# Exploring a minibinder's interface with a Pontibacter DUF2383 protein

Our target is a DUF2383 domain-containing protein from Pontibacter.

Target sequence: MNNSEKAVDVLQELNQFVNDRIEGYKHAASVTKDPAHASYYKDLINQSQNFSNEINSSISSMGGSTQNSTTAKGKIFRGWMDVKSSITGSDEEAVIKSNLTGEEWAQKAYNDALDHRGELPQNVVQMVEKQKQASLATCERLRQMKESAD

Starting minibinder: QSVKERVIRLVERFEKLLKRALKAEKGDKKEKKEFFAIAEEFLEELEELEKNEENREIVVMAITFIKKLMKLVQ

Co-folded model of the target and the binder:
Amino acid sequence: MNNSEKAVDVLQELNQFVNDRIEGYKHAASVTKDPAHASYYKDLINQSQNFSNEINSSISSMGGSTQNSTTAKGKIFRGWMDVKSSITGSDEEAVIKSNLTGEEWAQKAYNDALDHRGELPQNVVQMVEKQKQASLATCERLRQMKESAD
Amino acid sequence: QSVKERVIRLVERFEKLLKRALKAEKGDKKEKKEFFAIAEEFLEELEELEKNEENREIVVMAITFIKKLMKLVQ
Repeated sequence: MNNSEKAVDVLQELNQFVNDRIEGYKHAASVTKDPAHASYYKDLINQSQNFSNEINSSISSMGGSTQNSTTAKGKIFRGWMDVKSSITGSDEEAVIKSNLTGEEWAQKAYNDALDHRGELPQNVVQMVEKQKQASLATCERLRQMKESAD
Repeated sequence: QSVKERVIRLVERFEKLLKRALKAEKGDKKEKKEFFAIAEEFLEELEELEKNEENREIVVMAITFIKKLMKLVQ
């Protein structure tokens, strides 16, 4: 696989996890009972959509096919969360913990993409690092929210 | 302990193993064995709860989901 094909593969995989973020925060916004949390989740949906658009623009500029699928494990985990809430009920802490799991997967996906930095254009590396930092900030904010929901 | 109480405790155990199975590469025999053992125990308790619960529809949905998941992990 040449560098251009490798860079497209890396970004396509990363974008699946970014789309998992979109779906995760859509679900969180629909089930939360806290208006401030709902507002924050909407901001994260918009941020994640912008991130996906940036990734797809990079894929297109390298001659690759854009796509907005989610990961198989993300779909499974979201299905499990619905089953779990039906059995045990759901509360604000459970919603926040679910989003933290999703952000941890996104962090791994960003790091996995950066492991390939030598095969990525410099501007793509900078984009991925910027998105990674936003995800890190989100993780920290969610941890603080979880502590308050205690 | 009631069937409902056993099912609730199995939720946490199953979730931990599900997360590990989703993280693990295909072919991790130890993780698969543990996942299937807990999934089977969970199904057994859910099937018992189905017989005795007013929320039978929700329990059947959970059973269906877990069975589908066991096929995917296999």

Every structure and binding effect here is computed rather than measured, and may be mistaken.

## 1. Position 61

Let's begin on the binder's third helix, with glutamine in place of Met61. The modelled interface improves. Methionine only grazes the target's Ser86, and glutamine makes no lasting contact, so the contacts don't explain the gain. This mutant becomes the reference, the best design so far, on which we build and against which we compare.

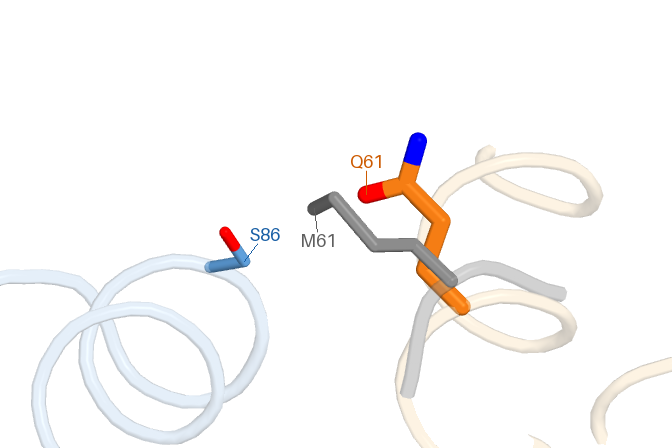
Glutamine in place of Met61 near target Ser86, with the old side chain gray, the new one orange and the target residue blue. These views use one predicted model apiece and draw its polar contacts as dashes; the description keeps to bonds found in a majority of the models.

## 2. Positions 15, 22 and 69

Now take aspartate in place of Glu15, glutamate in place of Leu22 and phenylalanine in place of Leu69. Predicted binding is far weaker. Leu22 lies against the target's Lys73, Ile76, Phe77 and Trp105, whereas glutamate just brushes Trp105. Asp15 keeps its polar links and Phe69 meets target Ile76, but the binder shifts. Losing the leucine's nonpolar contacts is a plausible cause, though the edits aren't separated.

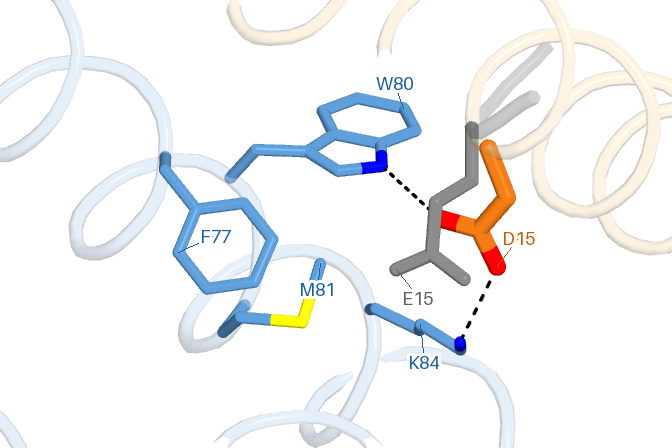
Aspartate in place of Glu15, with target Phe77, Trp80, Met81 and Lys84.

## 3. Positions 19 and 22

Next come arginine in place of Lys19 and alanine in place of Leu22. The calculation strongly disfavors the pair. In the reference, Lys19 hydrogen-bonds to target Thr101, and both it and Leu22 touch target Phe77. The mutant has no reliable placement, so we can only suspect that alanine is too small to cover the leucine's patch.

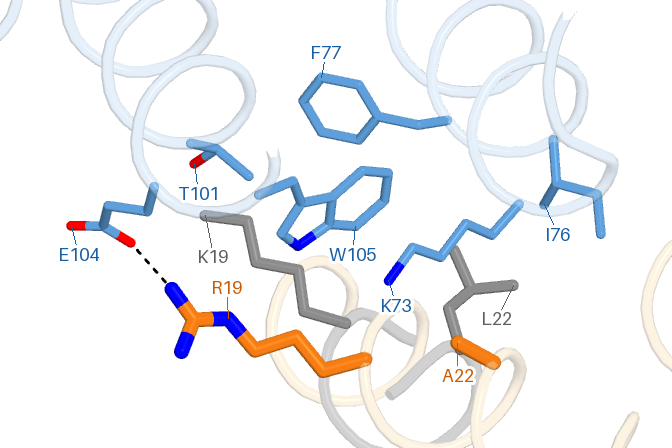
Arginine in place of Lys19 and alanine in place of Leu22, near target Lys73, Phe77, Thr101 and Trp105.

## 4. Position 14

What about tyrosine in place of Phe14? By the model, this mutant is much less likely to bind. Phe14 rests against the target's Trp80, and with just a hydroxyl added, no convincing complex emerges. Perhaps this spot cannot accommodate a polar group.

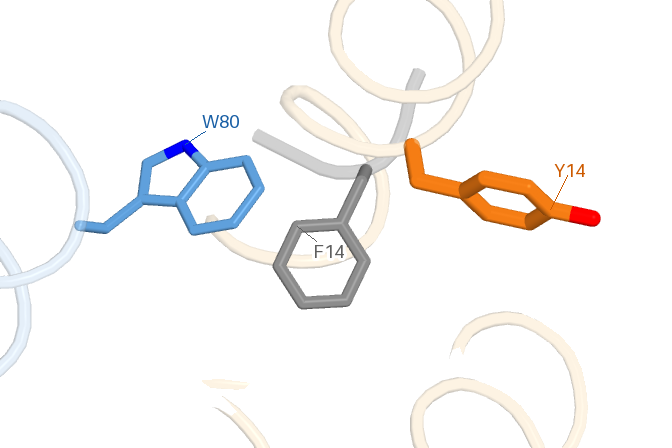
Tyrosine in place of Phe14, beside target Trp80.

## 5. Positions 15, 22 and 26

Along the first helix we have aspartate in place of Glu15, phenylalanine in place of Leu22 and glutamate in place of Lys26. The combination is predicted to be beneficial, and becomes our reference. Asp15 preserves the hydrogen bond to target Trp80 and the salt bridge to Lys84. Phe22 meets the target's Lys73, Phe77 and Trp105, good company for an aromatic ring, while Glu26 skims target Lys108.

The binder also moves: its Glu25 pairs with target Lys73, and its Ile8 and Val11 leave target Thr88. We can't credit any one edit yet.

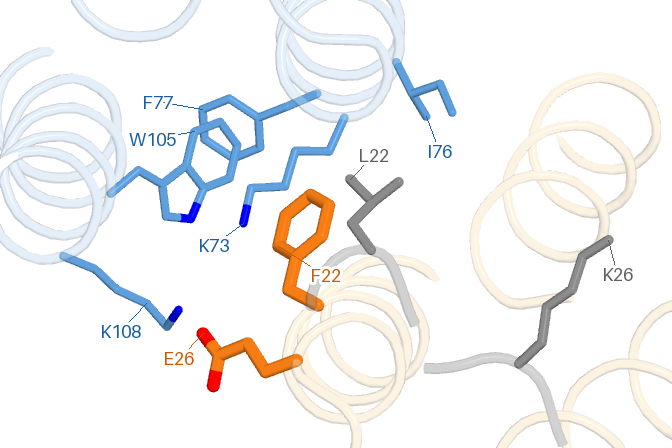
Phenylalanine in place of Leu22 and glutamate in place of Lys26, near target Lys73, Phe77, Trp105 and Lys108.

## 6. Position 65

Back on the third helix, methionine in place of Phe65 is predicted to be neutral. The ring spans the target's Ile76, Gly79, Trp80 and Val83; methionine retains Gly79 and Trp80, and binder Glu26 gains a salt bridge to target Lys108. A flexible hydrophobic chain seems an adequate substitute, but the reference keeps phenylalanine.

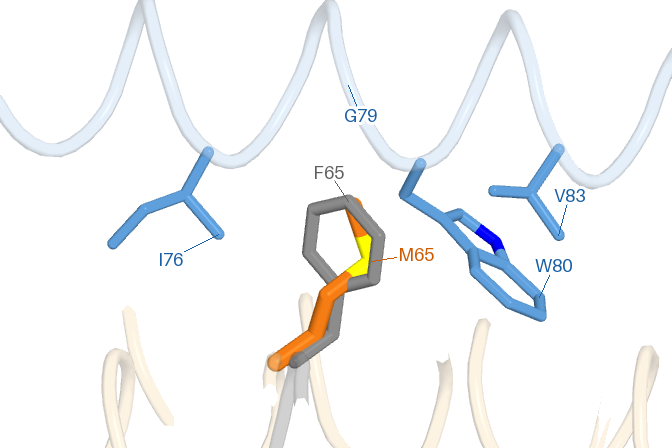
Methionine in place of Phe65, with target Ile76, Gly79, Trp80 and Val83.

## 7. Position 15

Here is a reversal, glutamate in place of Asp15. The modelled interface deteriorates sharply. Notice that either acid bonds to the target's Trp80 and Lys84. With the longer one, binder Ile8 and Val11 return to target Thr88, while Leu18 loses target Phe77 and Ile58 loses target Trp80 and Ile87. So aspartate matters in this background, perhaps because its shorter reach seats the helices differently.

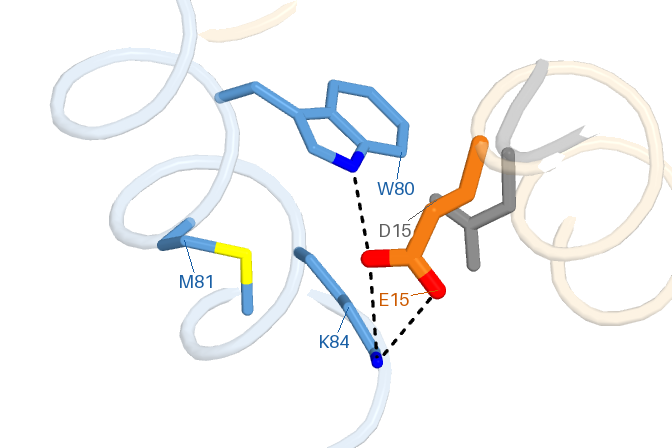
Glutamate in place of Asp15, with target Trp80, Met81 and Lys84.

## 8. Positions 11 and 18

Consider isoleucine in place of Val11 together with glutamine in place of Leu18. Predicted binding is stronger, and both edits enter the reference. Ile11 keeps valine's contact with target Lys84 but gives up Trp80, and Gln18 lies against target Phe77 as leucine does. Farther along, binder Glu26 gains a salt bridge to target Lys73. That may contribute, though we can't say which edit brings it about.

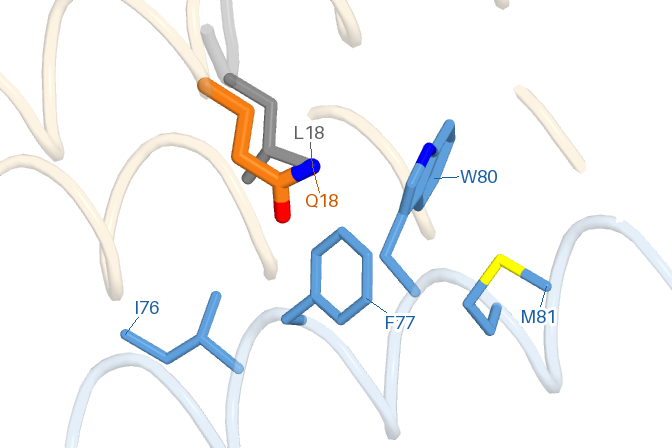
Glutamine in place of Leu18, with target Ile76, Phe77, Trp80 and Met81.

## 9. Position 68

Now we flip a charge on the third helix, with aspartate in place of Lys68. This is predicted to be highly deleterious. Both side chains touch target Ile76, but in the mutant, binder Phe65 loses its own contact there. Lysine's long hydrocarbon stem probably suits that nonpolar neighbor better than a short acid does.

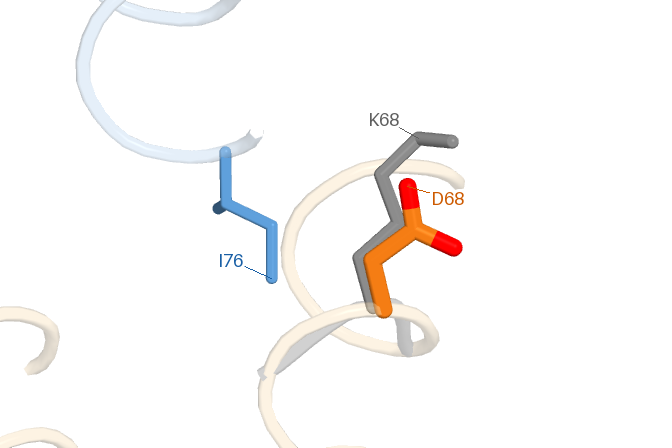
Aspartate in place of Lys68, beside target Ile76.

## 10. Position 26

With alanine in place of Glu26, predicted binding is essentially unchanged. The salt bridge to target Lys73 disappears, as does the contact with Lys108. Why so little cost? Possibly binder Glu25, which also pairs with Lys73, is enough. This should make us cautious about crediting the Glu26 bridge for the earlier gain. The reference stays as it is.

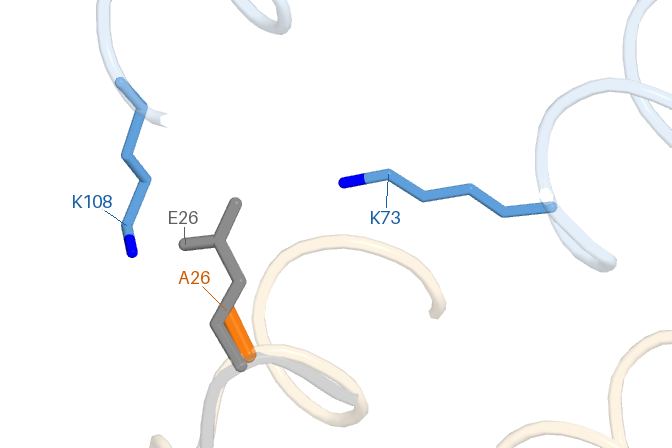
Alanine in place of Glu26, with target Lys73 and Lys108.

## 11. Positions 15, 26 and 58

This mutant carries tyrosine in place of Asp15, glutamine in place of Glu26 and leucine in place of Ile58. It is heavily disfavored by the calculation. Ile58 normally touches the target's Trp80 and Ile87, but we have no trustworthy new arrangement to inspect. Since position 26 tolerates alanine, suspicion falls on the other edits, particularly the loss of the acid that pairs with target Lys84.

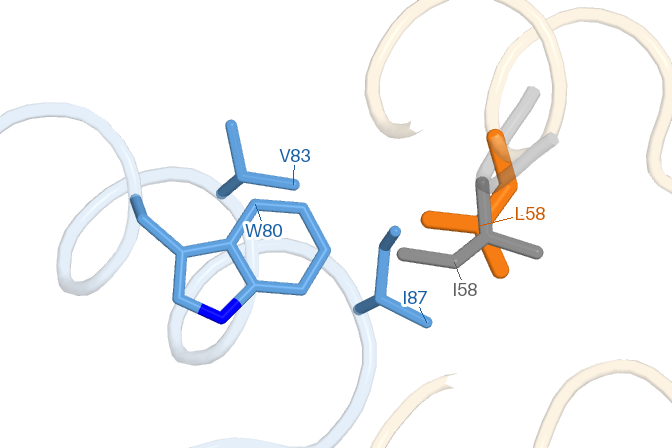
Leucine in place of Ile58, overlaid on the reference's pose, with target Trp80, Val83 and Ile87.

## 12. Positions 65 and 68

Suppose we have alanine in place of Phe65 and valine in place of Lys68. The modelled interface deteriorates badly. Val68 still reaches target Ile76, but of the ring's broad footprint, alanine retains only target Trp80. Binder Glu25 also loses its salt bridge. Recall that methionine is tolerated at 65, so lost bulk is a reasonable explanation, although valine may share the blame.

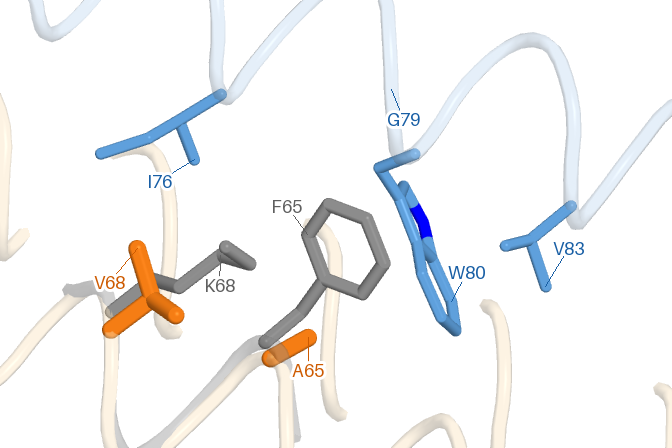
Alanine in place of Phe65 and valine in place of Lys68, with target Ile76, Gly79, Trp80 and Val83.

## 13. Positions 14 and 25

Tyrosine in place of Phe14 returns, now with lysine in place of Glu25. Binding is far less likely, by the model. The binder shifts, and Tyr14 hardly reaches target Trp80. Lys25 settles against target Ala72, its charge unsuited to the old partner, Lys73. Binder Phe22 also leaves target Trp105, and new contacts around the target's Ile87 and Thr88 apparently don't compensate.

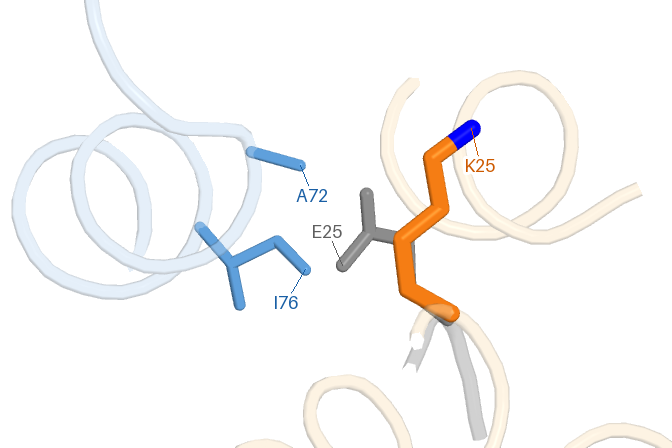
Lysine in place of Glu25 near target Ala72 and Ile76, with the old binder overlaid on the new pose.

## 14. Position 14

How does isoleucine in place of Phe14 fare? Predicted binding is weaker, though the drop is less severe than with tyrosine. Isoleucine still touches target Trp80, but binder Ile58 loses that tryptophan and Glu25 loses target Lys73. Being hydrophobic seems insufficient here; the flat ring may help position the rest of the interface.

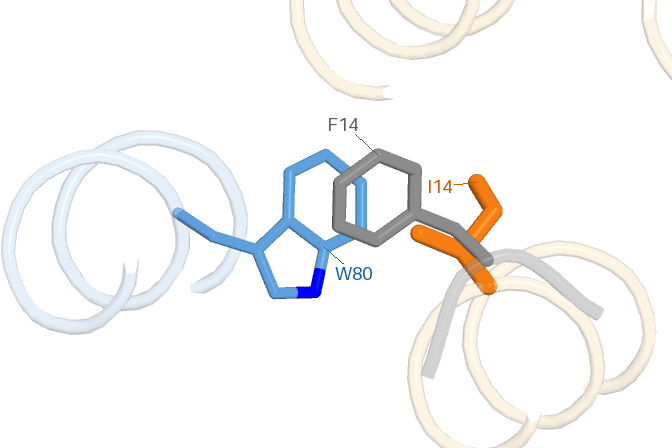
Isoleucine in place of Phe14, beside target Trp80.

## 15. Position 61

We turn to threonine in place of Gln61. The calculation has no real preference, so glutamine stays. By now Gln61 touches the target's Val83, and threonine does too. This contact apparently doesn't need the longer side chain.

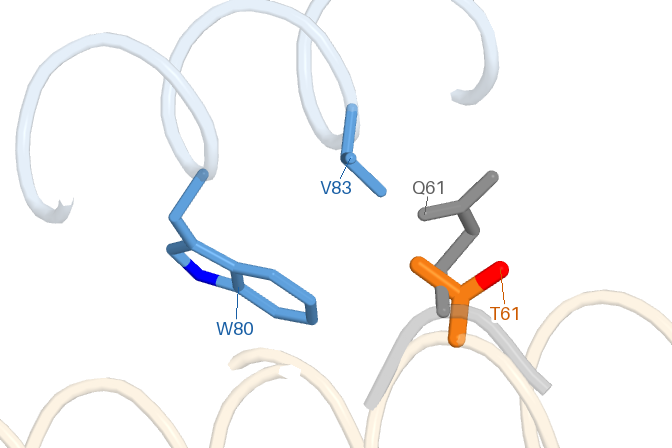
Threonine in place of Gln61, with target Trp80 and Val83.

## 16. Positions 14 and 25

Here tyrosine in place of Phe14 accompanies aspartate in place of Glu25. The pair is predicted to be strongly deleterious. Tyr14 stays on target Trp80, but Asp25 seems too short to hold target Lys73, and binder Phe65 and Leu72 both leave target Ile76. Remember that tyrosine alone is costly in an earlier background, so we can't assign aspartate's share.

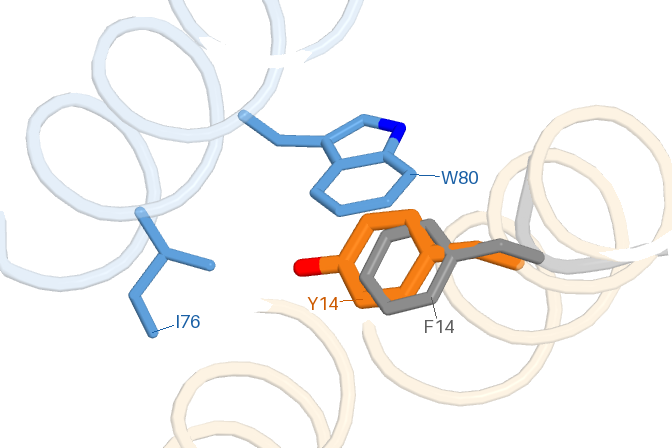
Tyrosine in place of Phe14, with target Ile76 and Trp80.

## 17. Positions 14, 22 and 25

Now picture arginine in place of Phe14, glutamate in place of Phe22 and tryptophan in place of Glu25. Predicted binding is much weaker. No dependable complex forms in the model, so we reason from the old contacts. Charges replace the rings facing the target's aromatic residues, and target Lys73 loses an acidic partner. Any of these could matter.

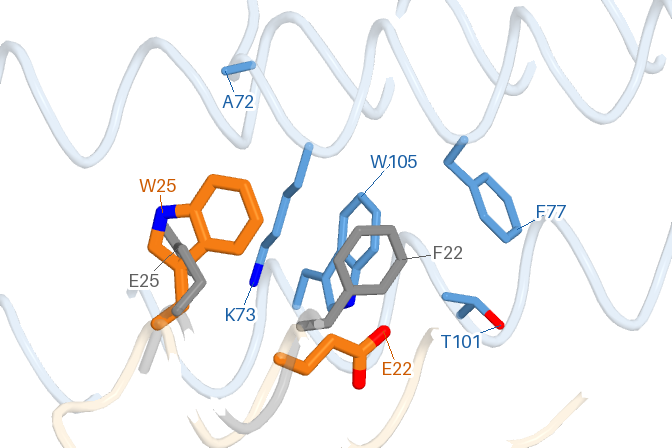
Glutamate in place of Phe22 and tryptophan in place of Glu25, overlaid on the reference's pose near target Lys73, Phe77 and Trp105.

## 18. Positions 15, 26 and 61

Take glutamate in place of Asp15, methionine in place of Glu26 and aspartate in place of Gln61. The calculation disfavors this mutant by a wide margin. Its placement is too uncertain to tell what becomes of the old contacts, including those with target Lys84, Lys73 and Val83. Lengthening the acid at 15 is damaging on its own and may be sufficient here.

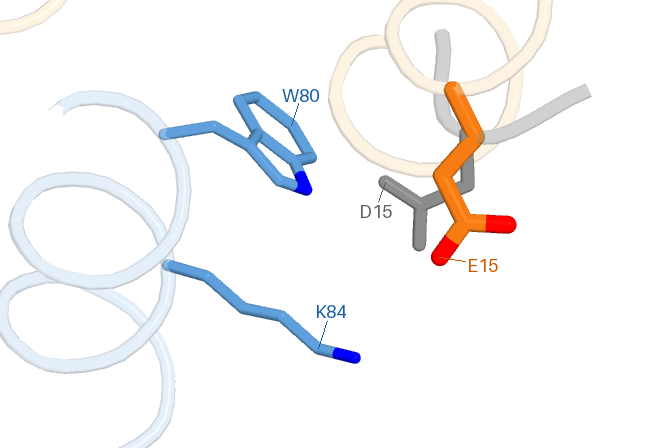
Glutamate in place of Asp15, with target Trp80 and Lys84.

## What this target wants

The best design overall is mutant 8, whose predicted binding is far stronger than the starting design's, with a confidently modelled interface. It carries forward Ile11, Asp15, Gln18, Phe22, Glu26 and Gln61.

Final sequence: QSVKERVIRLIERFDKLQKRAFKAEEGDKKEKKEFFAIAEEFLEELEELEKNEENREIVVQAITFIKKLMKLVQ

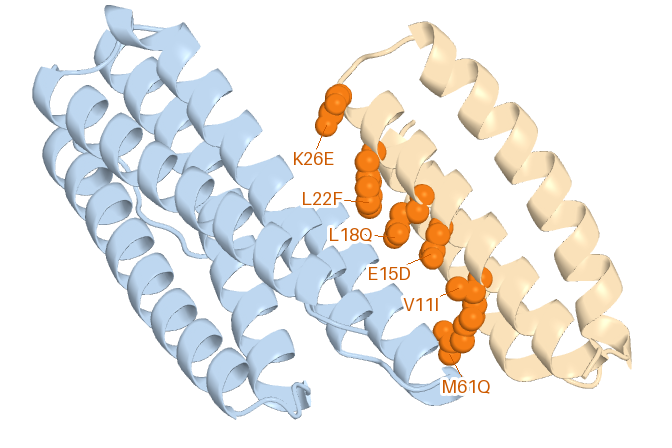
The whole final complex, with the target pale blue, the binder pale orange and side chains that differ from the start as orange spheres.

So what should you take away? The predictions favor a binder that surrounds the target's Trp80 with hydrophobic side chains and offers acids to the nearby lysines. On the binder's first helix, that means phenylalanine at 14 against Trp80, and aspartate at 15 bonding to Trp80 and Lys84. With less certainty, because those edits come in groups, it means a large hydrophobic residue at 22 against target Phe77 and Trp105, and glutamate at 25 reaching target Lys73.

On the third helix, the predictions favor nonpolar bulk at 65, either phenylalanine or methionine, over target Gly79 and Trp80, and lysine at 68 beside target Ile76. There is more freedom at binder positions 26 and 61, which accept alanine and threonine respectively.

They argue against tyrosine or isoleucine at 14, a longer acid at 15 and aspartate at 68, and more tentatively against small or acidic residues at 22 and alanine at 65. Above all, be wary of edits that look conservative next to the target's Trp80, where a single added hydroxyl or methylene can greatly weaken predicted binding.